Biochemist: What surface does this minibinder cover on PhnG, the phosphonate C-P lyase system protein from Candidatus Methanoliparum?

Target: MKSLGVDKLDNKDINQIACHGRINILKRLADEIADSYEIEIVKEPSPVLIMMRVEESVENTIFNAGEIFAIECEVKVNGVSGFACIINENEYERAYYAALLSAVFKTNSPLNNRQLKALKKELDNINRKRCLEFGAIKSTRVKFEVMKA

Starting binder: SDLSVIDQLITIIYYIFRQARKKGIDLSGYERELEELKREYERLAERAKTAGGAERAELRREVRENLEKVPELFREANQAHKEGVEELKRANN

Structural biologist: Binder helices 1 and 3 cover two target helices, a strand and nearby loops, an acidic surface with exposed tyrosines and backbone groups. All structures and effects on binding here come from a computer model's assessment of the interface, not from measurement.

Biochemist: What do p.Gln19Arg, p.Asn78Arg and p.Lys82Met do together?

Structural biologist: The original residues hydrogen-bond to target backbone: Gln19 at Ala34 and Ile39, Asn78 at Ile41, and Lys82 at Val42. Predicted affinity falls sharply. No reliable pose emerges, perhaps because bonding along the strand is disrupted.

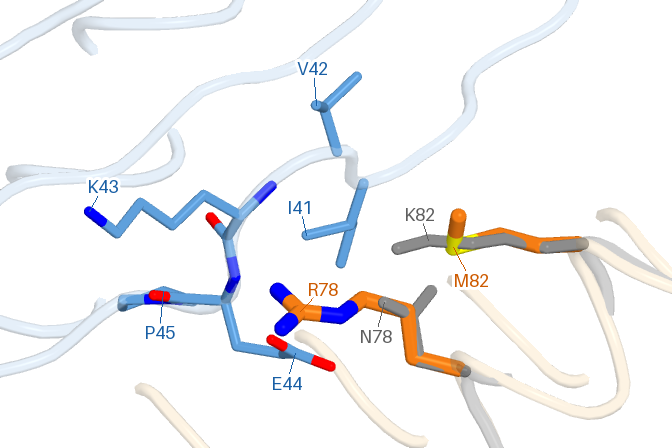
Mutations p.Asn78Arg and p.Lys82Met are overlaid on the starting pose, with old side chains gray, new ones orange, and target residues, including Ile41 and Val42, blue. Dashes in these pictures mark polar contacts in a single prediction; the text counts only contacts that most of the models share.

Biochemist: Back on the starting design, what about p.Phe74Leu with p.Asn78Gln?

Structural biologist: In helix 3, Phe74 rests against target Ile41, Glu44 and Pro45, while Asn78 bonds to Ile41 and Glu44. The calculation strongly disfavors this candidate and cannot place it confidently. Leucine may cover less surface, and glutamine may overreach.

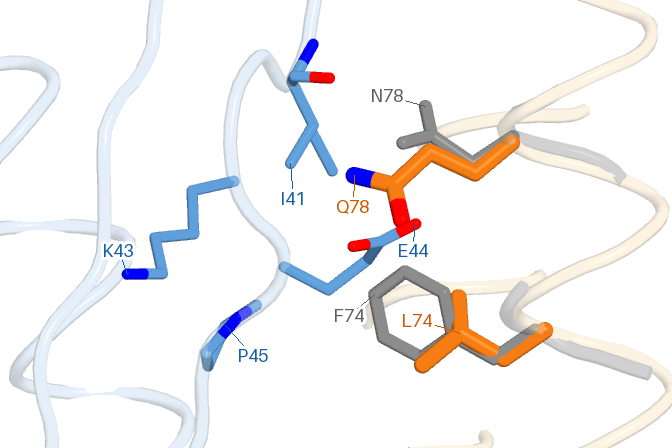
Mutations p.Phe74Leu and p.Asn78Gln are overlaid near target Ile41, Glu44 and Pro45.

Biochemist: And p.Tyr15Glu with p.Gln19Arg?

Structural biologist: Tyr15, a turn from Gln19 in helix 1, nestles among target Ala30, Asp31, Ala34, Tyr96 and Tyr97, hydrogen-bonding to Asp31. The pair is expected to hurt badly. Its pose is uncertain, but glutamate would put negative charge beside Asp31.

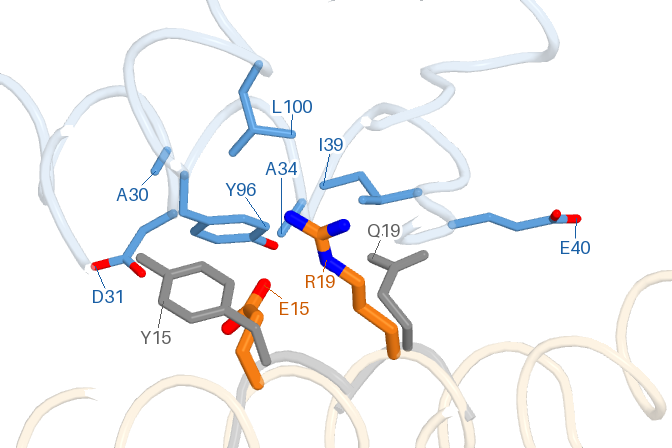
Mutations p.Tyr15Glu and p.Gln19Arg are overlaid near target Asp31, Ala34 and Ile39.

Biochemist: How about p.Gln8Thr and p.His81Ile?

Structural biologist: Gln8 bonds to the target backbone at Asn90, Tyr92 and Glu93, and His81 touches target Glu40. Predicted affinity falls steeply, with no dependable pose. Threonine is probably too short to replace glutamine's bonds.

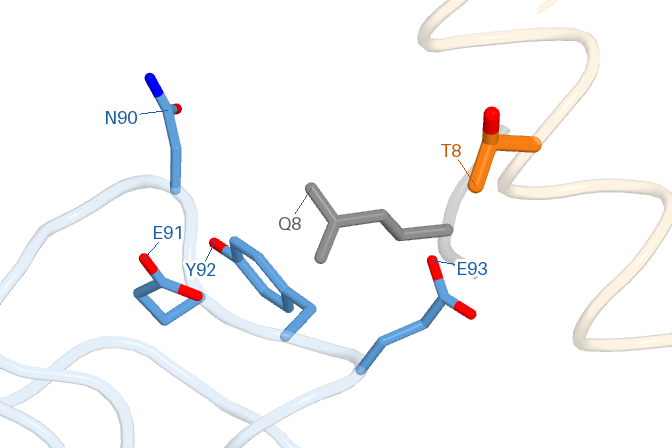
Mutation p.Gln8Thr is overlaid near target Asn90, Tyr92 and Glu93.

Biochemist: What of p.Lys22Leu with p.Lys23His?

Structural biologist: Lys22 bonds to target backbone at Ala34, Asp35 and Tyr37; Lys23 does so at Ile39 and touches Glu38. This candidate is heavily disfavored, its placement unresolved. Losing positive charge plausibly suits this acidic surface poorly.

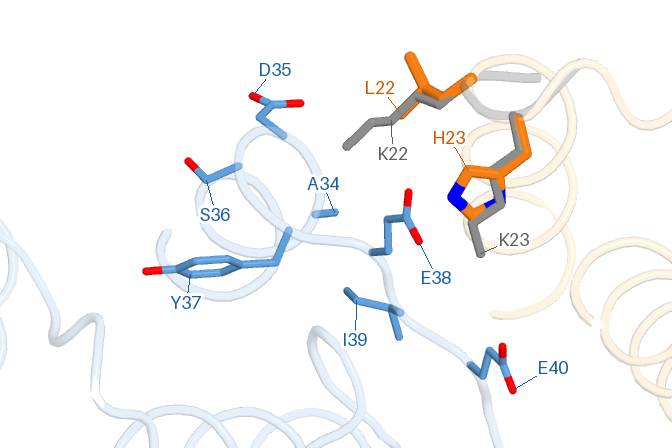
Mutations p.Lys22Leu and p.Lys23His are overlaid near target Asp35, Glu38 and Ile39.

Biochemist: And p.Ile12Thr, p.Tyr15Ile and p.Arg18Glu?

Structural biologist: Ile12 lies against target Glu93 and Tyr96, Tyr15 occupies its niche, and Arg18 forms salt bridges with target Asp31 and Asp35. Predicted affinity falls. The binder relocates, with Ile15 on target His20 and Glu18 paired with target Lys129, possibly because the aspartates now repel it.

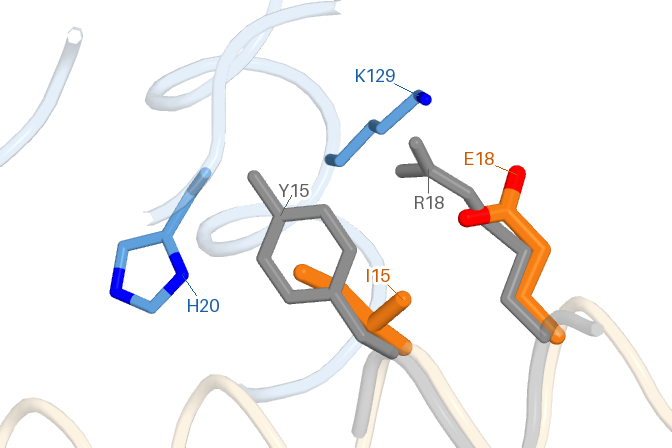
Mutations p.Tyr15Ile and p.Arg18Glu appear on superposed binders beside target His20 and Lys129.

Biochemist: What happens with p.Tyr15Leu and p.Gln19Asn?

Structural biologist: Both original residues meet the target around Ala34. Replacing them is expected to hurt greatly. Leu15 retains only target Tyr96, Asn19 merely grazes the surface, and binder His81 and Val85 leave target Glu40. The smaller side chains seem to fall short.

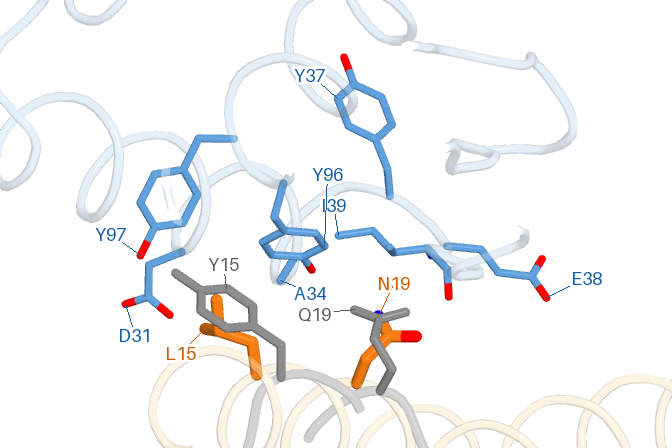
Mutations p.Tyr15Leu and p.Gln19Asn appear with target Ala34, Ile39 and Tyr96.

Biochemist: And p.Tyr15Phe with p.His81Tyr?

Structural biologist: Tyr15 offers its hydroxyl to target Asp31, and His81 leans on target Glu40. Predicted affinity rises, making this the best design so far. Phe15 keeps the ring's packing without the hydrogen bond, suggesting the hydroxyl is dispensable. Tyr81 only brushes target Glu38 and Ile39, while binder Lys82 now meets Glu40. Neither mutation can be credited alone.

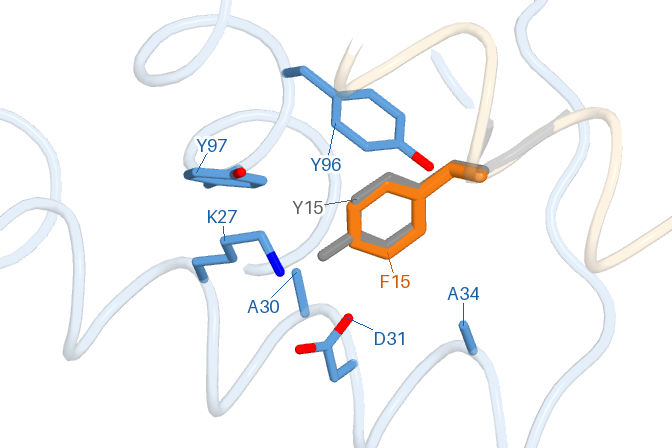
Mutation p.Tyr15Phe appears with target Asp31, Tyr96 and Tyr97.

Biochemist: From there, what about p.Phe15Gln and p.Tyr81Asp?

Structural biologist: Phe15 sits between the target helices, and Tyr81 skims target Glu38. The calculation strongly disfavors the pair and finds no convincing pose. Glutamine probably sacrifices ring packing, while aspartate adds acid near acid.

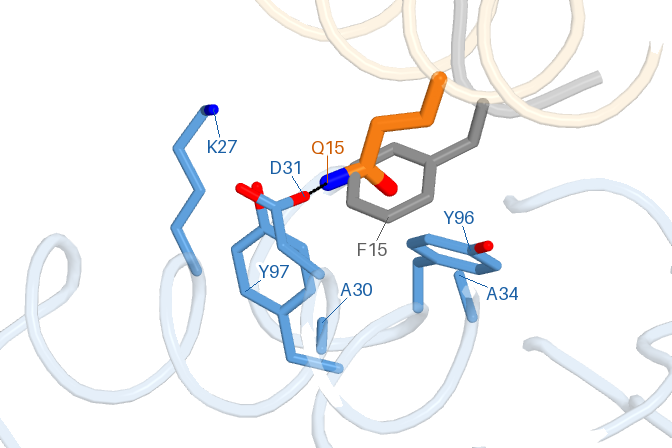
Mutation p.Phe15Gln appears with target Ala30, Tyr96 and Tyr97.

Biochemist: What about p.Lys23Ile with p.Asn78Gln?

Structural biologist: Lys23 now forms a salt bridge with target Glu38, and Asn78 still bonds to target Ile41 and Glu44. Predicted affinity falls a long way, leaving the pose in doubt. Lost charge pairing or the longer amide could be responsible.

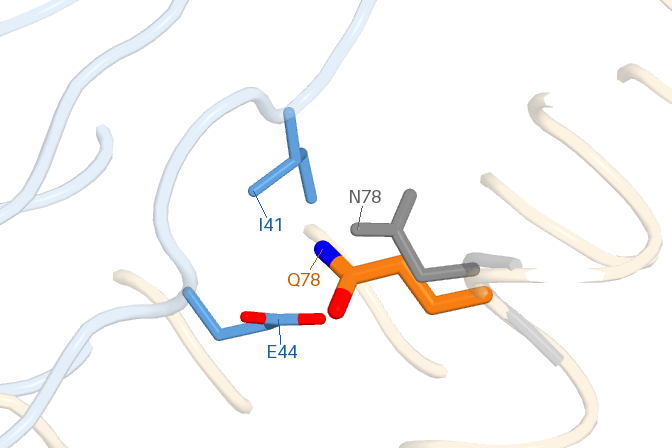
Mutation p.Asn78Gln is overlaid near target Ile41 and Glu44.

Biochemist: And p.Thr11Arg with p.Arg75Phe?

Structural biologist: Thr11 contacts target Glu93, while Arg75 just reaches target Glu44. These mutations are expected to hurt severely. No trustworthy pose explains why, though arginine may be too bulky at position 11.

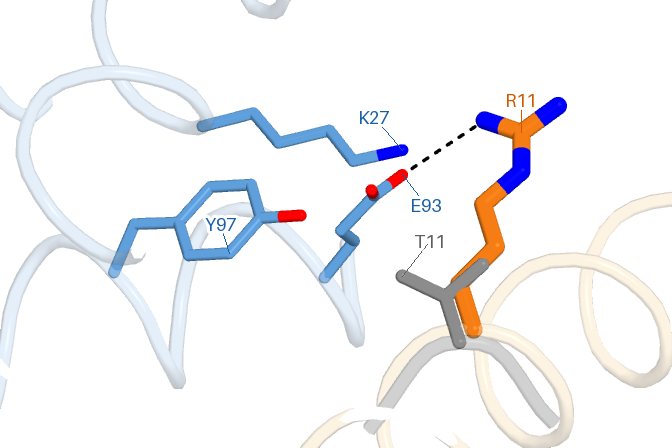
Mutation p.Thr11Arg appears with target Lys27, Glu93 and Tyr97.

Biochemist: How do p.Glu42Leu, p.Arg43Glu and p.Glu87Ala fare?

Structural biologist: Glu42 and Arg43 in helix 2 and Glu87 in helix 3 make no lasting target contact. The calculation favors this candidate, so all three mutations carry forward. The new residues also stay off the target, and the contacts do not explain the gain.

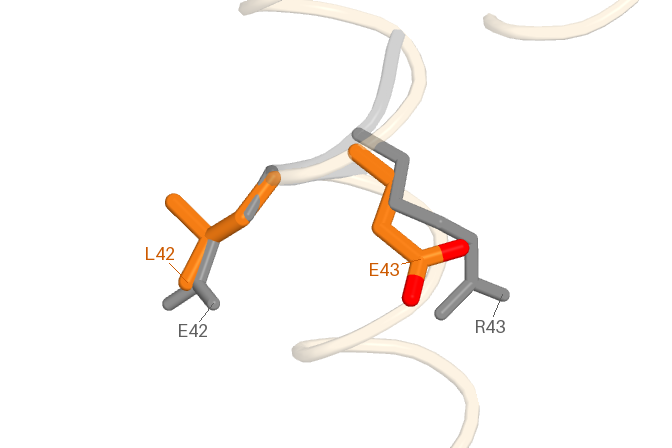
Mutations p.Glu42Leu and p.Arg43Glu appear with no target residue close enough to draw.

Biochemist: What about p.Phe15Asp, p.Gln19Arg and p.Leu59Phe?

Structural biologist: Phe15 fills its niche, Gln19 bonds to target backbone, and Leu59 lies outside the interface. Predicted affinity falls sharply. Asp15 hydrogen-bonds to target Tyr96 but sits near Asp31, suggesting repulsion on top of lost packing. Arg19 rests on target Ala34 and Ile39 without glutamine's bonds.

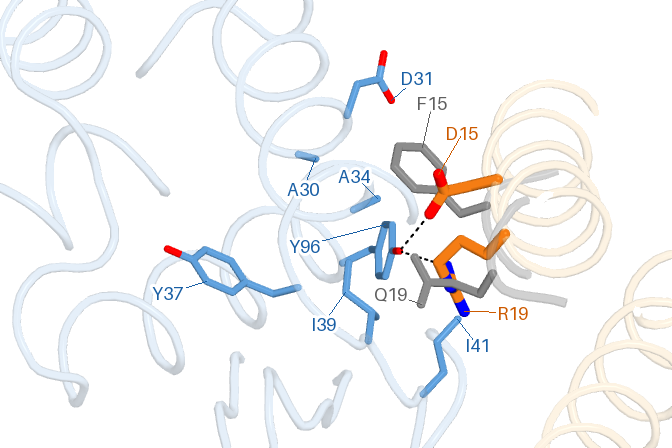
Mutations p.Phe15Asp and p.Gln19Arg appear with target Asp31, Ile39 and Tyr96.

Biochemist: And p.Val5Leu, p.Lys23Tyr and p.Arg75Trp?

Structural biologist: Val5 touches target Tyr92, Lys23 pairs with Glu38, and Arg75 grazes Glu44. This combination is strongly disfavored and has no settled pose. Trading positive charges for bulky rings may suit those target glutamates poorly.

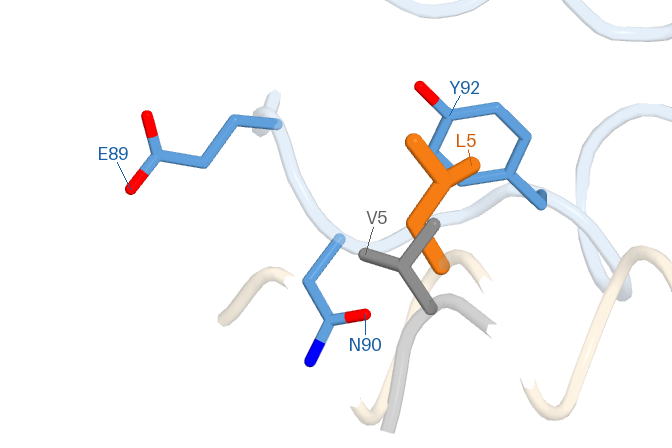
Mutation p.Val5Leu is overlaid near target Asn90 and Tyr92.

Biochemist: What do p.Pro71Lys and p.Leu73Asn do?

Structural biologist: Neither original residue, both in helix 3, consistently touches the target. The pair is expected to help and joins the best design so far. The replacements make no steady contact either, but binder Ile12 now reaches target Tyr92. Removing proline may regularize the helix, though that mutation is not isolated.

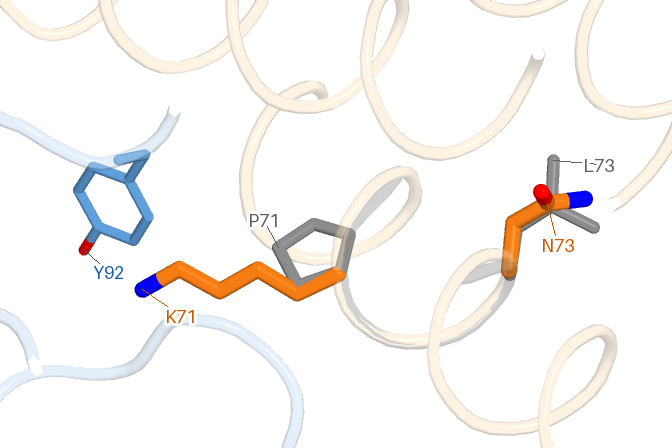
Mutations p.Pro71Lys and p.Leu73Asn appear with target Tyr92.

Biochemist: How about p.Ser4Ala, p.Leu9Pro and p.Arg75Lys?

Structural biologist: Ser4 has no regular target partner, Leu9 lies against target Tyr92, and Arg75 skims Glu44. Predicted affinity falls steeply, and the placement is unreliable. Proline, lacking a backbone NH, may distort helix 1.

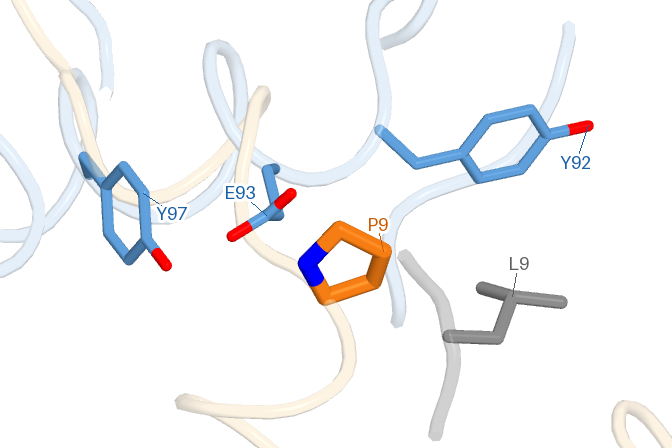
Mutation p.Leu9Pro is overlaid near target Tyr92, Glu93 and Tyr97.

Biochemist: And p.Phe15Trp with p.Arg75Tyr?

Structural biologist: Phe15 fits beside target Tyr96 and Tyr97, and Arg75 is at the rim by Glu44. The calculation heavily disfavors this candidate, giving no clear pose. Tryptophan may be too large for the niche.

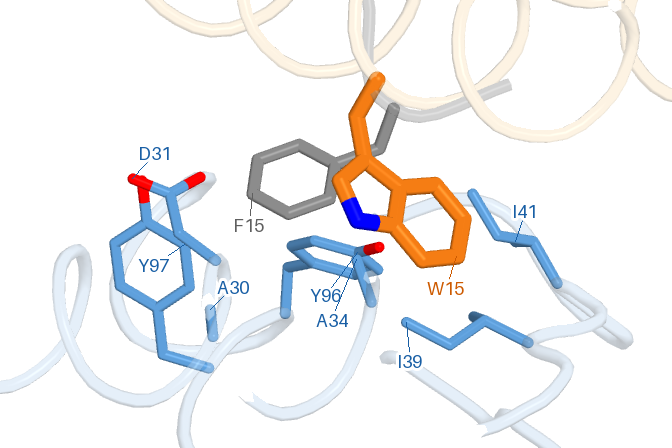
Mutation p.Phe15Trp is overlaid near target Ala34, Tyr96 and Tyr97.

Biochemist: What about p.Val5Ile, p.Gln19Phe and p.Arg56Leu?

Structural biologist: Val5 meets target Tyr92, Gln19 bonds to target Ala34 and Ile39, and Arg56 is off the interface. Predicted affinity is essentially unchanged, so the mutations are not kept. Ile5 still touches Tyr92, and Phe19 lies against Ile39, where packing may offset the lost hydrogen bonds.

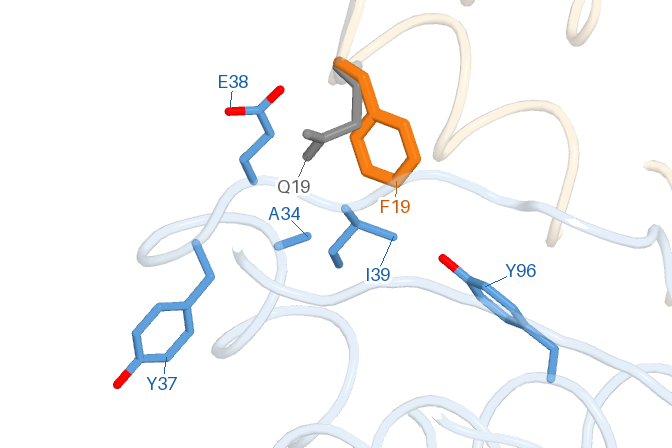
Mutation p.Gln19Phe appears with target Ala34, Ile39 and Tyr96.

Biochemist: Which design comes out best overall?

Structural biologist: The one carrying p.Tyr15Phe, p.His81Tyr, p.Glu42Leu, p.Arg43Glu, p.Glu87Ala, p.Pro71Lys and p.Leu73Asn, with predicted affinity far above that of the start.

Final binder: SDLSVIDQLITIIYFIFRQARKKGIDLSGYERELEELKREYLELAERAKTAGGAERAELRREVRENLEKVKENFREANQAYKEGVEALKRANN

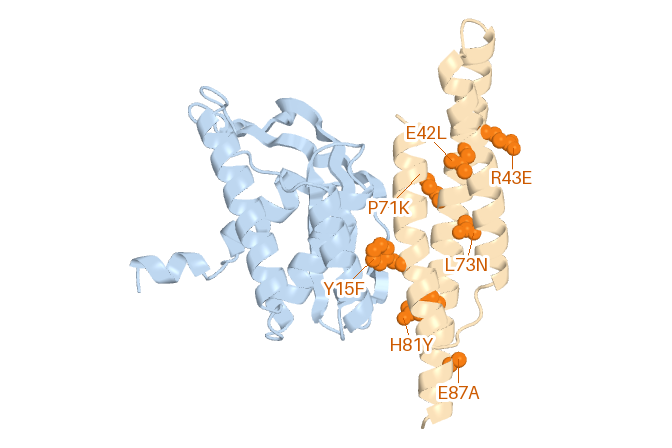
The final complex shows the target in pale blue, the binder in pale orange, and side chains that differ from the start as orange spheres.

Biochemist: So what does this target want from a binder?

Structural biologist: The predictions favor phenylalanine or tyrosine at binder position 15, between the target helices, with nonpolar residues at 5, 9 and 12 around target Tyr92 and Tyr96. They favor keeping Phe74 against target Ile41 and Pro45, and the amides of Gln8 and Asn78 bonded to target backbone. Position 19 accepts glutamine or, apparently, phenylalanine. Binder Arg18, Lys22, Lys23 and Lys82 supply positive groups for the target's carboxylates and backbone carbonyls.

Disfavored candidates include those with acidic, smaller or oversized residues at 15, arginine at 19, longer side chains at 78, fewer basic contacts, or proline in helix 1. Positions outside the interface also merit attention. Because the mutations always come in groups, each single-position preference remains an inference.